Nanobody substitutions against a bacterial DUF433 domain-containing protein

Target sequence: MKGARTMQAVASWISKKADRCGGDACIRDTRIPVWVLVGYRRLGTTDHEILRAYPTLLAGDLEAAWDYLAKNPEEIATAIRENQEGADGFVE

Starting nanobody, numbered sequentially along the chain: QVQLQESGGGLVQPGGSLRLSCTASESIVFNLSVGWYRQISGKERELVARIRIFSGSTDYSDSVKGRFTITRDNTKNTVYLQMNSLKRGDTAVYYCNANYLDGDSFEDIWGQGTQVTVSS

A model of the two together, with the target as the first chain:
Amino acid sequence: MKGARTMQAVASWISKKADRCGGDACIRDTRIPVWVLVGYRRLGTTDHEILRAYPTLLAGDLEAAWDYLAKNPEEIATAIRENQEGADGFVE
Amino acid sequence: QVQLQESGGGLVQPGGSLRLSCTASESIVFNLSVGWYRQISGKERELVARIRIFSGSTDYSDSVKGRFTITRDNTKNTVYLQMNSLKRGDTAVYYCNANYLDGDSFEDIWGQGTQVTVSS
Repeated sequence: MKGARTMQAVASWISKKADRCGGDACIRDTRIPVWVLVGYRRLGTTDHEILRAYPTLLAGDLEAAWDYLAKNPEEIATAIRENQEGADGFVE
Repeated sequence: QVQLQESGGGLVQPGGSLRLSCTASESIVFNLSVGWYRQISGKERELVARIRIFSGSTDYSDSVKGRFTITRDNTKNTVYLQMNSLKRGDTAVYYCNANYLDGDSFEDIWGQGTQVTVSS
């Protein structure tokens, strides 16, 4: 049995501030945007793999991100599209 | 620090084919774009092909359109460049390039390069 509190009951929340993640929704006071997490999920990346790649995230943070996506699907789709089209000098 | 490893370069005759691979050292590093640039001897490095990681949209230089195809393995951190109908003018060092966000920090990283030589 692993320790009963390896995953703490820490409040997870989504913030939107102009000075963080370019104003996109991001996890708590981190600089990890929800749209990045959703992008990886859609590619088939598991929650476990995401948490390993972003050690500042908590398991509850992913639950908060998925809930945010469920409530704001068009916002997240737009964020993915805009960030992908604007990356590395791509211009139309 | 994320590192990019290219493979697949070599010597090929005109009209031949090669497939380049680019693999990142970390499992989820590509979140903006990944692509290939080349440096022909005596010239500046130029874009060959690029793919956006989540949208899948691509760019190709005019000189390779219809001959080269960039693809991404959705289950791996690997991107491929299929080079068909190779010409002597395609001789160059080919570099993998990835752009990704790590938080708000934009990262622009390069592989070491792999030589492609098209010669009879």

All structures and binding changes here are computed predictions, not measurements.

Round 1 tests S105G, and binding strength for this variant is predicted to be about level with the starting design. The CDR3 serine has no steady contact, and glycine only grazes target R31. The pose shifts, with binder N31 gaining hydrogen bonds to target Y40 and Y54 while binder L101 leaves target W35. The starting design remains the parent.

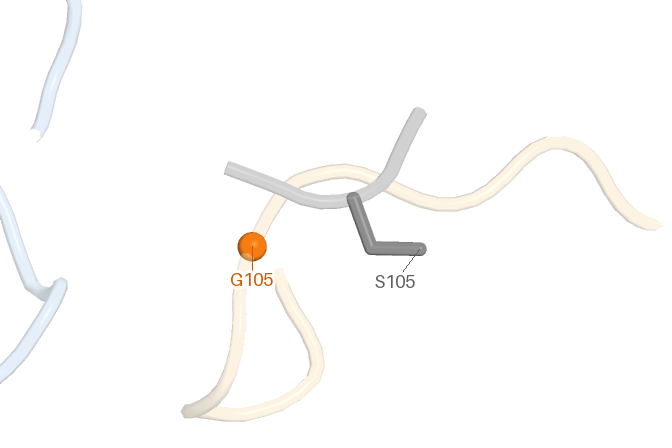
S105G, with no target residue near enough to draw; close-ups show old side chains in gray, new ones in orange and target residues in blue. Throughout, dashed lines are the polar contacts of just the one model drawn; the text follows the consensus of the predictions, so the two can differ.

In round 2 the binder carries F30L and is predicted to outperform the parent. Both residues at this CDR1 position make a backbone hydrogen bond to target Y40, so the contacts do not explain the gain. This variant becomes the parent.

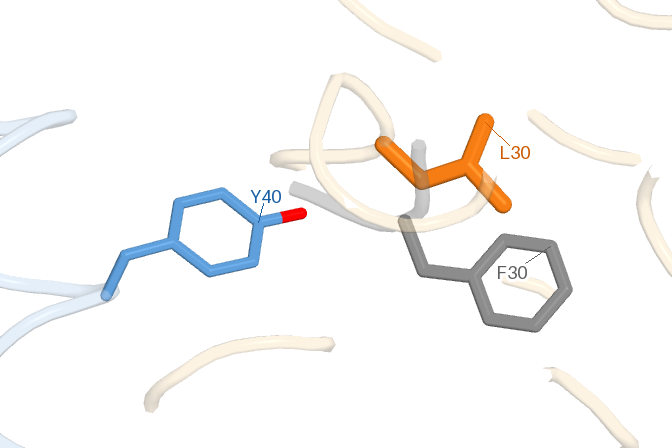
F30L with target Y40.

In round 3, L30I+N31K greatly weakens predicted binding. As the pose shifts, I30 packs against target V36, Y40 and Y54, and K31 trades the asparagine's backbone hydrogen bond with target Q84 for one with Y40. In CDR3, L101 loses target W35. A branched residue beside a long, charged one may reseat CDR1 unfavorably, and both are dropped.

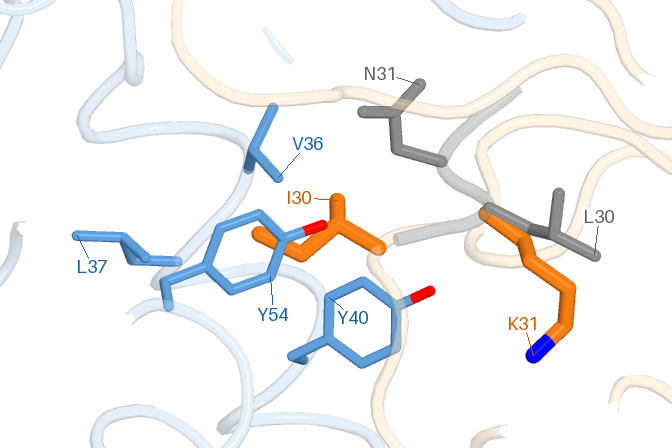
L30I+N31K with target V36, L37, Y40 and Y54.

When round 4 introduces S55T+G103D, predicted binding improves. In CDR2, threonine brings an extra methyl group and packs on target Q84, where serine made a backbone hydrogen bond. In CDR3, G103 only brushed target R31, whereas D103 rests against target I32. Either new contact could account for the gain, and both substitutions join the parent.

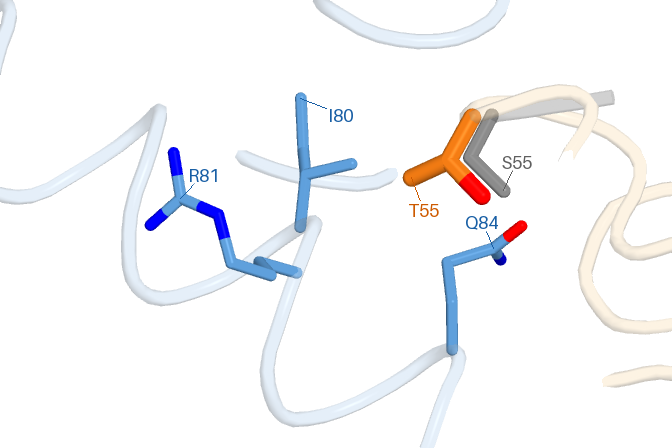
S55T with target I80, R81 and Q84.

Binding strength for round 5's Y100F+D102T+D108N variant is predicted to be higher than for the parent. These CDR3 positions have no steady contact beforehand, and afterward only T102 grazes target Y54. Binder L32 gains a backbone hydrogen bond to target Q84. The benefit may be indirect, through loop shape or the removal of two negative charges near an acidic target surface. All three are carried forward.

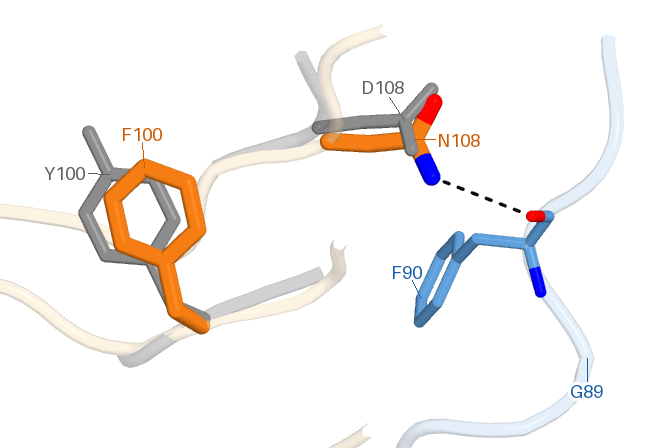
Y100F and D108N with target G89 and F90.

The round 6 binder, carrying T55S+L101I+D103V, is predicted to underperform the parent. I101 still meets target W35, and V103 keeps the aspartate's contacts with target I32 and Y54. However, S55 hardly reaches target Q84, and binder L32 loses its bond to that residue. A looser hold on Q84 is a plausible cause, and the parent stays.

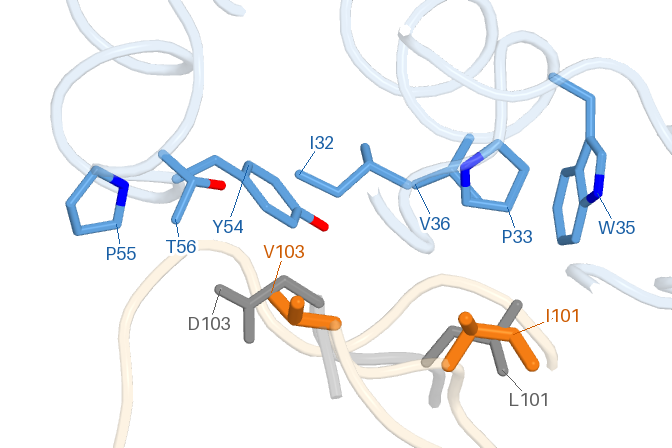
L101I and D103V with target I32, W35, V36 and Y54.

In round 7, T58I+L101A+S105G sharply weakens modelled binding. Position 58 in CDR2 has no steady contact with either side chain, and G105 skims target R31. The small A101 gives up target W35 for V36 and a backbone hydrogen bond to target Y54. The pose shifts, pulling binder I28 off target A53 and Y54. The set is dropped.

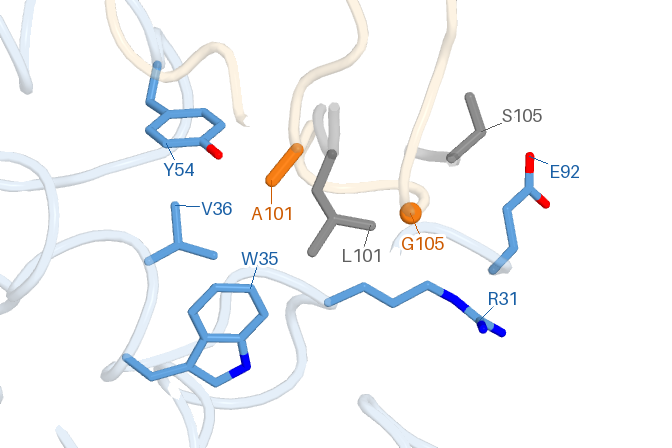
L101A and S105G with target R31, W35, V36 and Y54.

With S33V+F54R+N97Y introduced in round 8, predicted binding declines steeply, and the model cannot place the binder with confidence. In the parent, F54 of CDR2 lies against target W35, V36, G39, Y40, L43 and Q84, while S33 grazes target A87 and D88 and N97 has no steady contact. Putting charged arginine into that largely hydrophobic pocket is the likeliest problem, though it is not isolated here. None is kept.

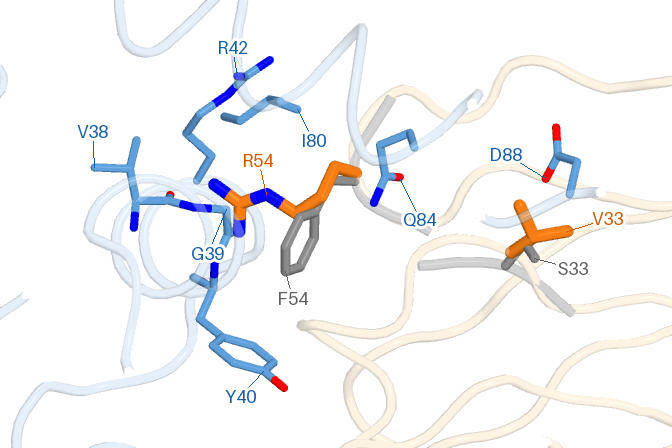
F54R and S33V laid onto the parent's pose, with target G39, Y40, Q84 and D88.

Round 9's V29L+S57R+L101A variant has a predicted binding strength close to the parent's. Two positions that lacked steady contacts now reach the target: L29 in CDR1 brushes Y40 and L43, and R57 in CDR2 lies against the oppositely charged E85. A101 again swaps target W35 for V36 and Y54 in a shifted pose. Gains and losses seem to cancel, and the parent is unchanged.

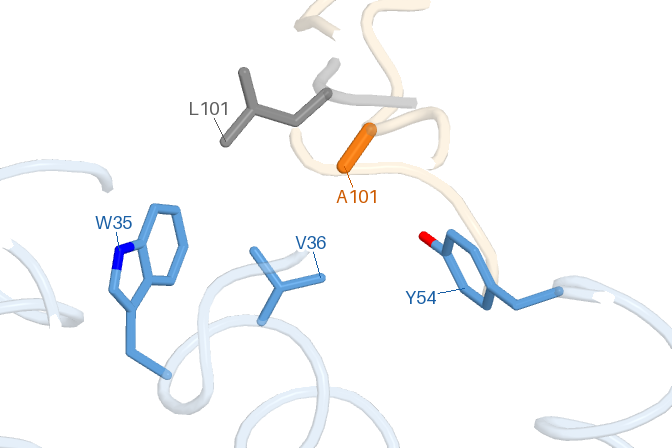
L101A with target W35, V36 and Y54.

Carrying S57R+L101A, the round 10 binder is predicted to fall short of the parent and is not kept. R57 and A101 make the same contacts as in round 9, and binder N31 again loses a hydrogen bond to target Y40. Only V29L separates the two variants, so the longer leucine appears to offer some compensation.

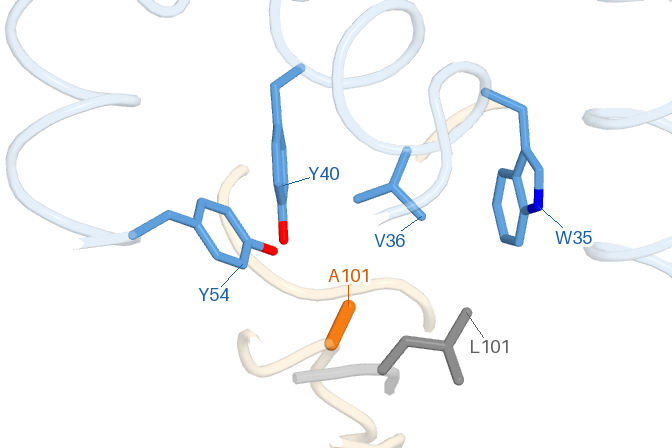
L101A with target W35, V36, Y40 and Y54.

In round 11, V29L+S57R has little effect on predicted binding. R57 packs on target E85 and hydrogen-bonds to its backbone, while L29 lightly touches target Y40, L43 and T45. The shifted pose still costs binder I28 its packing and N31 its bond to target Y40. The outcome resembles round 9, so leucine at 101 brings no clear advantage in this background. The parent stays.

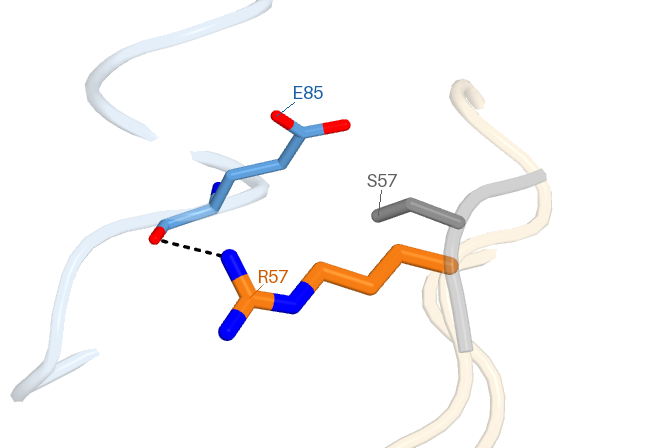
S57R with target E85.

When V34I+N99H enters in round 12, predicted binding declines. Neither residue at CDR1 position 34 has a steady contact, and position 99 in CDR3 moves from grazing target A87 and F90 to grazing V91. The pose shifts, again displacing binder I28 from target A53 and Y54. The larger isoleucine may act through the nanobody's own packing. Both are dropped.

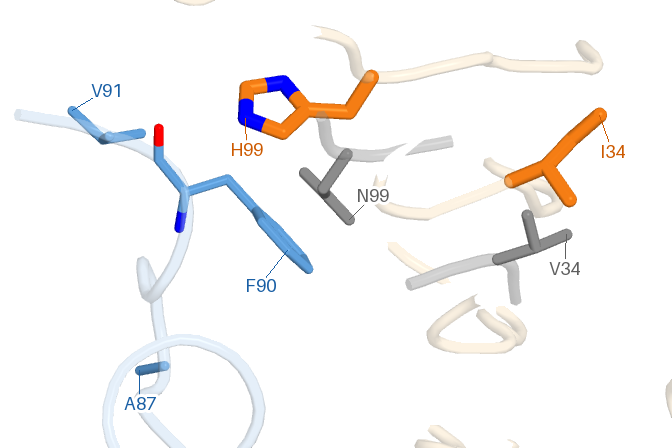
V34I+N99H with target A87, F90 and V91.

Computed binding strength for the N31S+R50G+F106Y variant of round 13 is about level with the parent. S31 keeps the hydrogen bond to target Y40 but not the one to Q84. G50 gives up CDR2's R50 salt bridge with target D88, and Y106 in CDR3 leaves target F90. In the shifted pose, binder S33 and L47 pack on F90 and Y37 bonds to the backbone of target V91, which may offset the losses. The parent is retained.

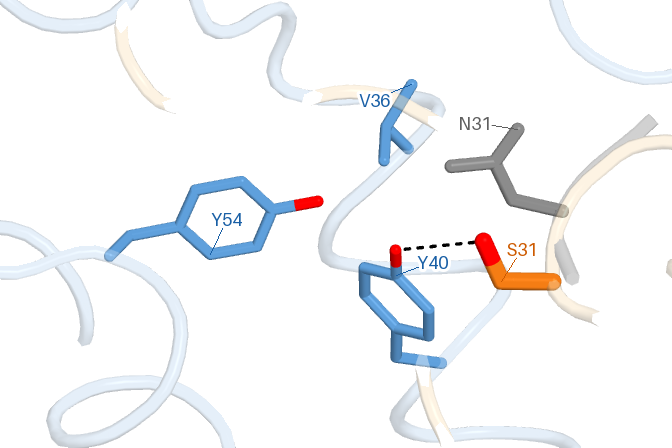
N31S with target V36, Y40 and Y54.

In round 14 the binder carries F54H and is predicted to perform far below the parent. Histidine is aromatic, but smaller and more polar than phenylalanine. It leaves the pocket around target W35, Y40 and L43 and lies against target E49 in a different pose. This lone substitution suggests that a hydrophobic ring here anchors the whole arrangement, and F54 stays.

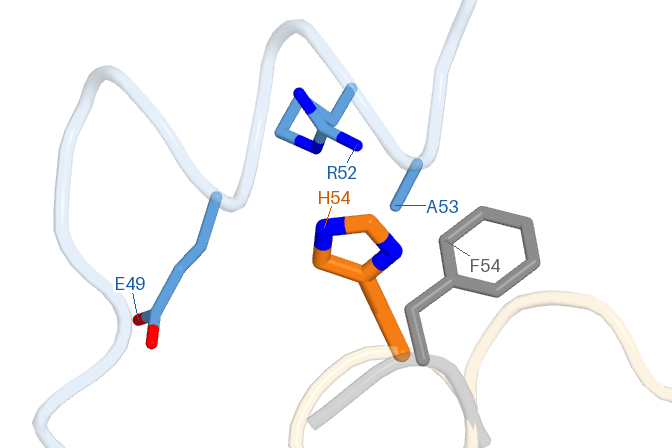
F54H, with the parent laid onto the new pose, near target E49, R52 and A53.

In round 15, L101A+S105G weakens predicted binding. A101 exchanges packing on target W35 for a backbone hydrogen bond to target Y54, and G105 again only skims target R31. Since S105G was neutral in the starting design, the lost leucine is the likelier cause, although rounds 9 and 11 show that its value depends on context. The steeper fall in round 7 points to an added cost from T58I. The parent stands.

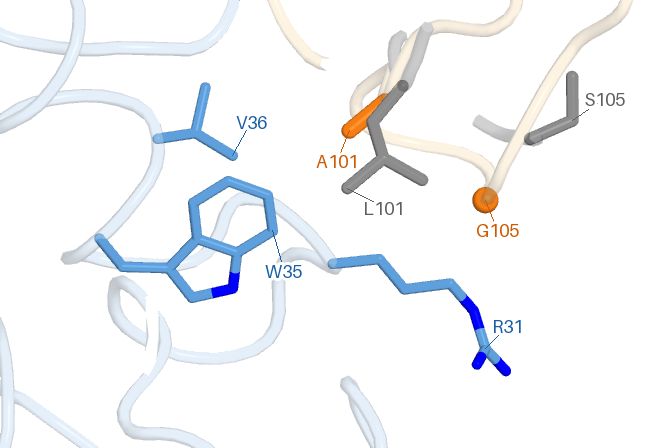
L101A+S105G with target R31, W35 and V36.

Once round 16 introduces R52H+F54S+N97W, predicted binding drops sharply and no reliable pose emerges. The parent's R52 packs on target Q84 and forms a salt bridge with D88, which the shorter, mostly neutral histidine is unlikely to replace. Serine is too small and polar to fill F54's pocket, and tryptophan adds bulk where N97 had no steady contact. Losing F54 could be enough by itself, and all three are dropped.

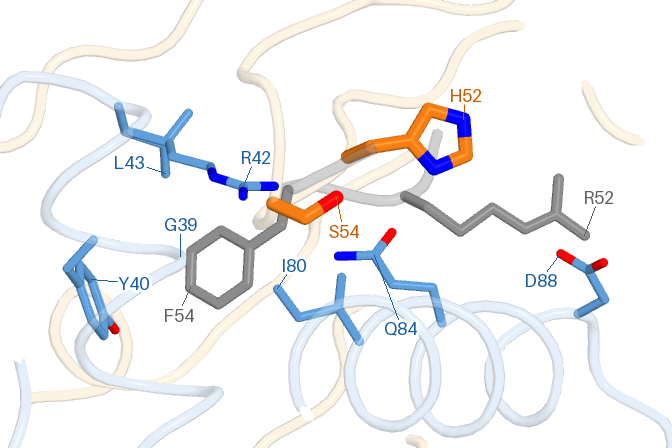
R52H and F54S with target Y40, L43, Q84 and D88.

For N99H in round 17, predicted binding strength is about the same as the parent's. Histidine packs on target A87 and F90, which asparagine only brushed, but the closer contact brings no clear gain and is not kept. This points to V34I, alone or together with H99, as the source of the decline in round 12.

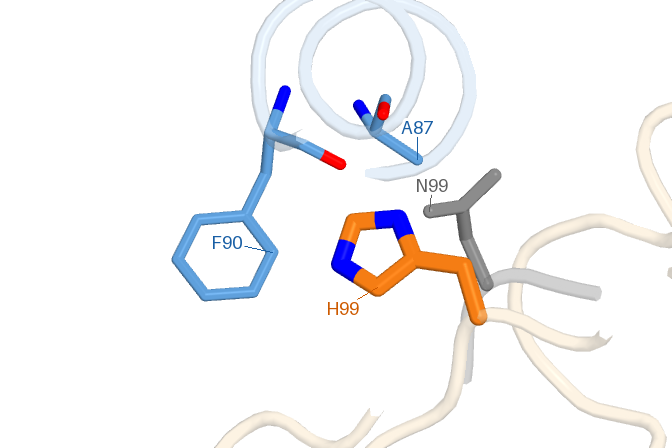
N99H with target A87 and F90.

The best design overall is that of round 5, carrying F30L+S55T+Y100F+D102T+G103D+D108N. It has a confidently modelled interface and is predicted to bind far better than the starting nanobody.

Final sequence: QVQLQESGGGLVQPGGSLRLSCTASESIVLNLSVGWYRQISGKERELVARIRIFTGSTDYSDSVKGRFTITRDNTKNTVYLQMNSLKRGDTAVYYCNANFLTDDSFENIWGQGTQVTVSS

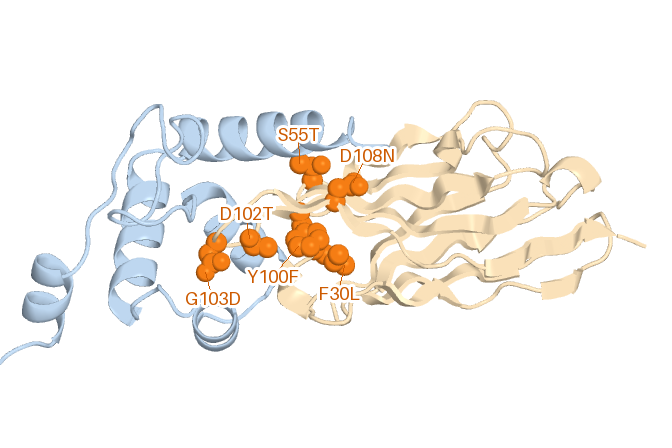
The final complex, with the target in pale blue, the binder in pale orange and side chains that differ from the start as orange spheres.

The predictions favor, above all, phenylalanine at binder position 54, filling the pocket lined by target W35, V36, G39, Y40, L43 and Q84. Every variant with a polar or charged residue there loses the pose. Target Q84 is a second focus, with backbone hydrogen bonds from binder residues 31, 32, 53 and 54 and packing from R52 and T55. In CDR1, leucine is preferred to phenylalanine at 30, and a small polar residue at 31 can bond to target Y40. Binder R50 and R52 complement target D88, although R50 can be lost when other contacts form.

In CDR3, the predictions generally favor leucine at 101 against target W35, and the best design pairs it with D103 against target I32 and Y54. They argue against L30I+N31K and against isoleucine at 34 or 58 in the backgrounds tried. Added contacts at target E85 or F90 bring no clear predicted benefit.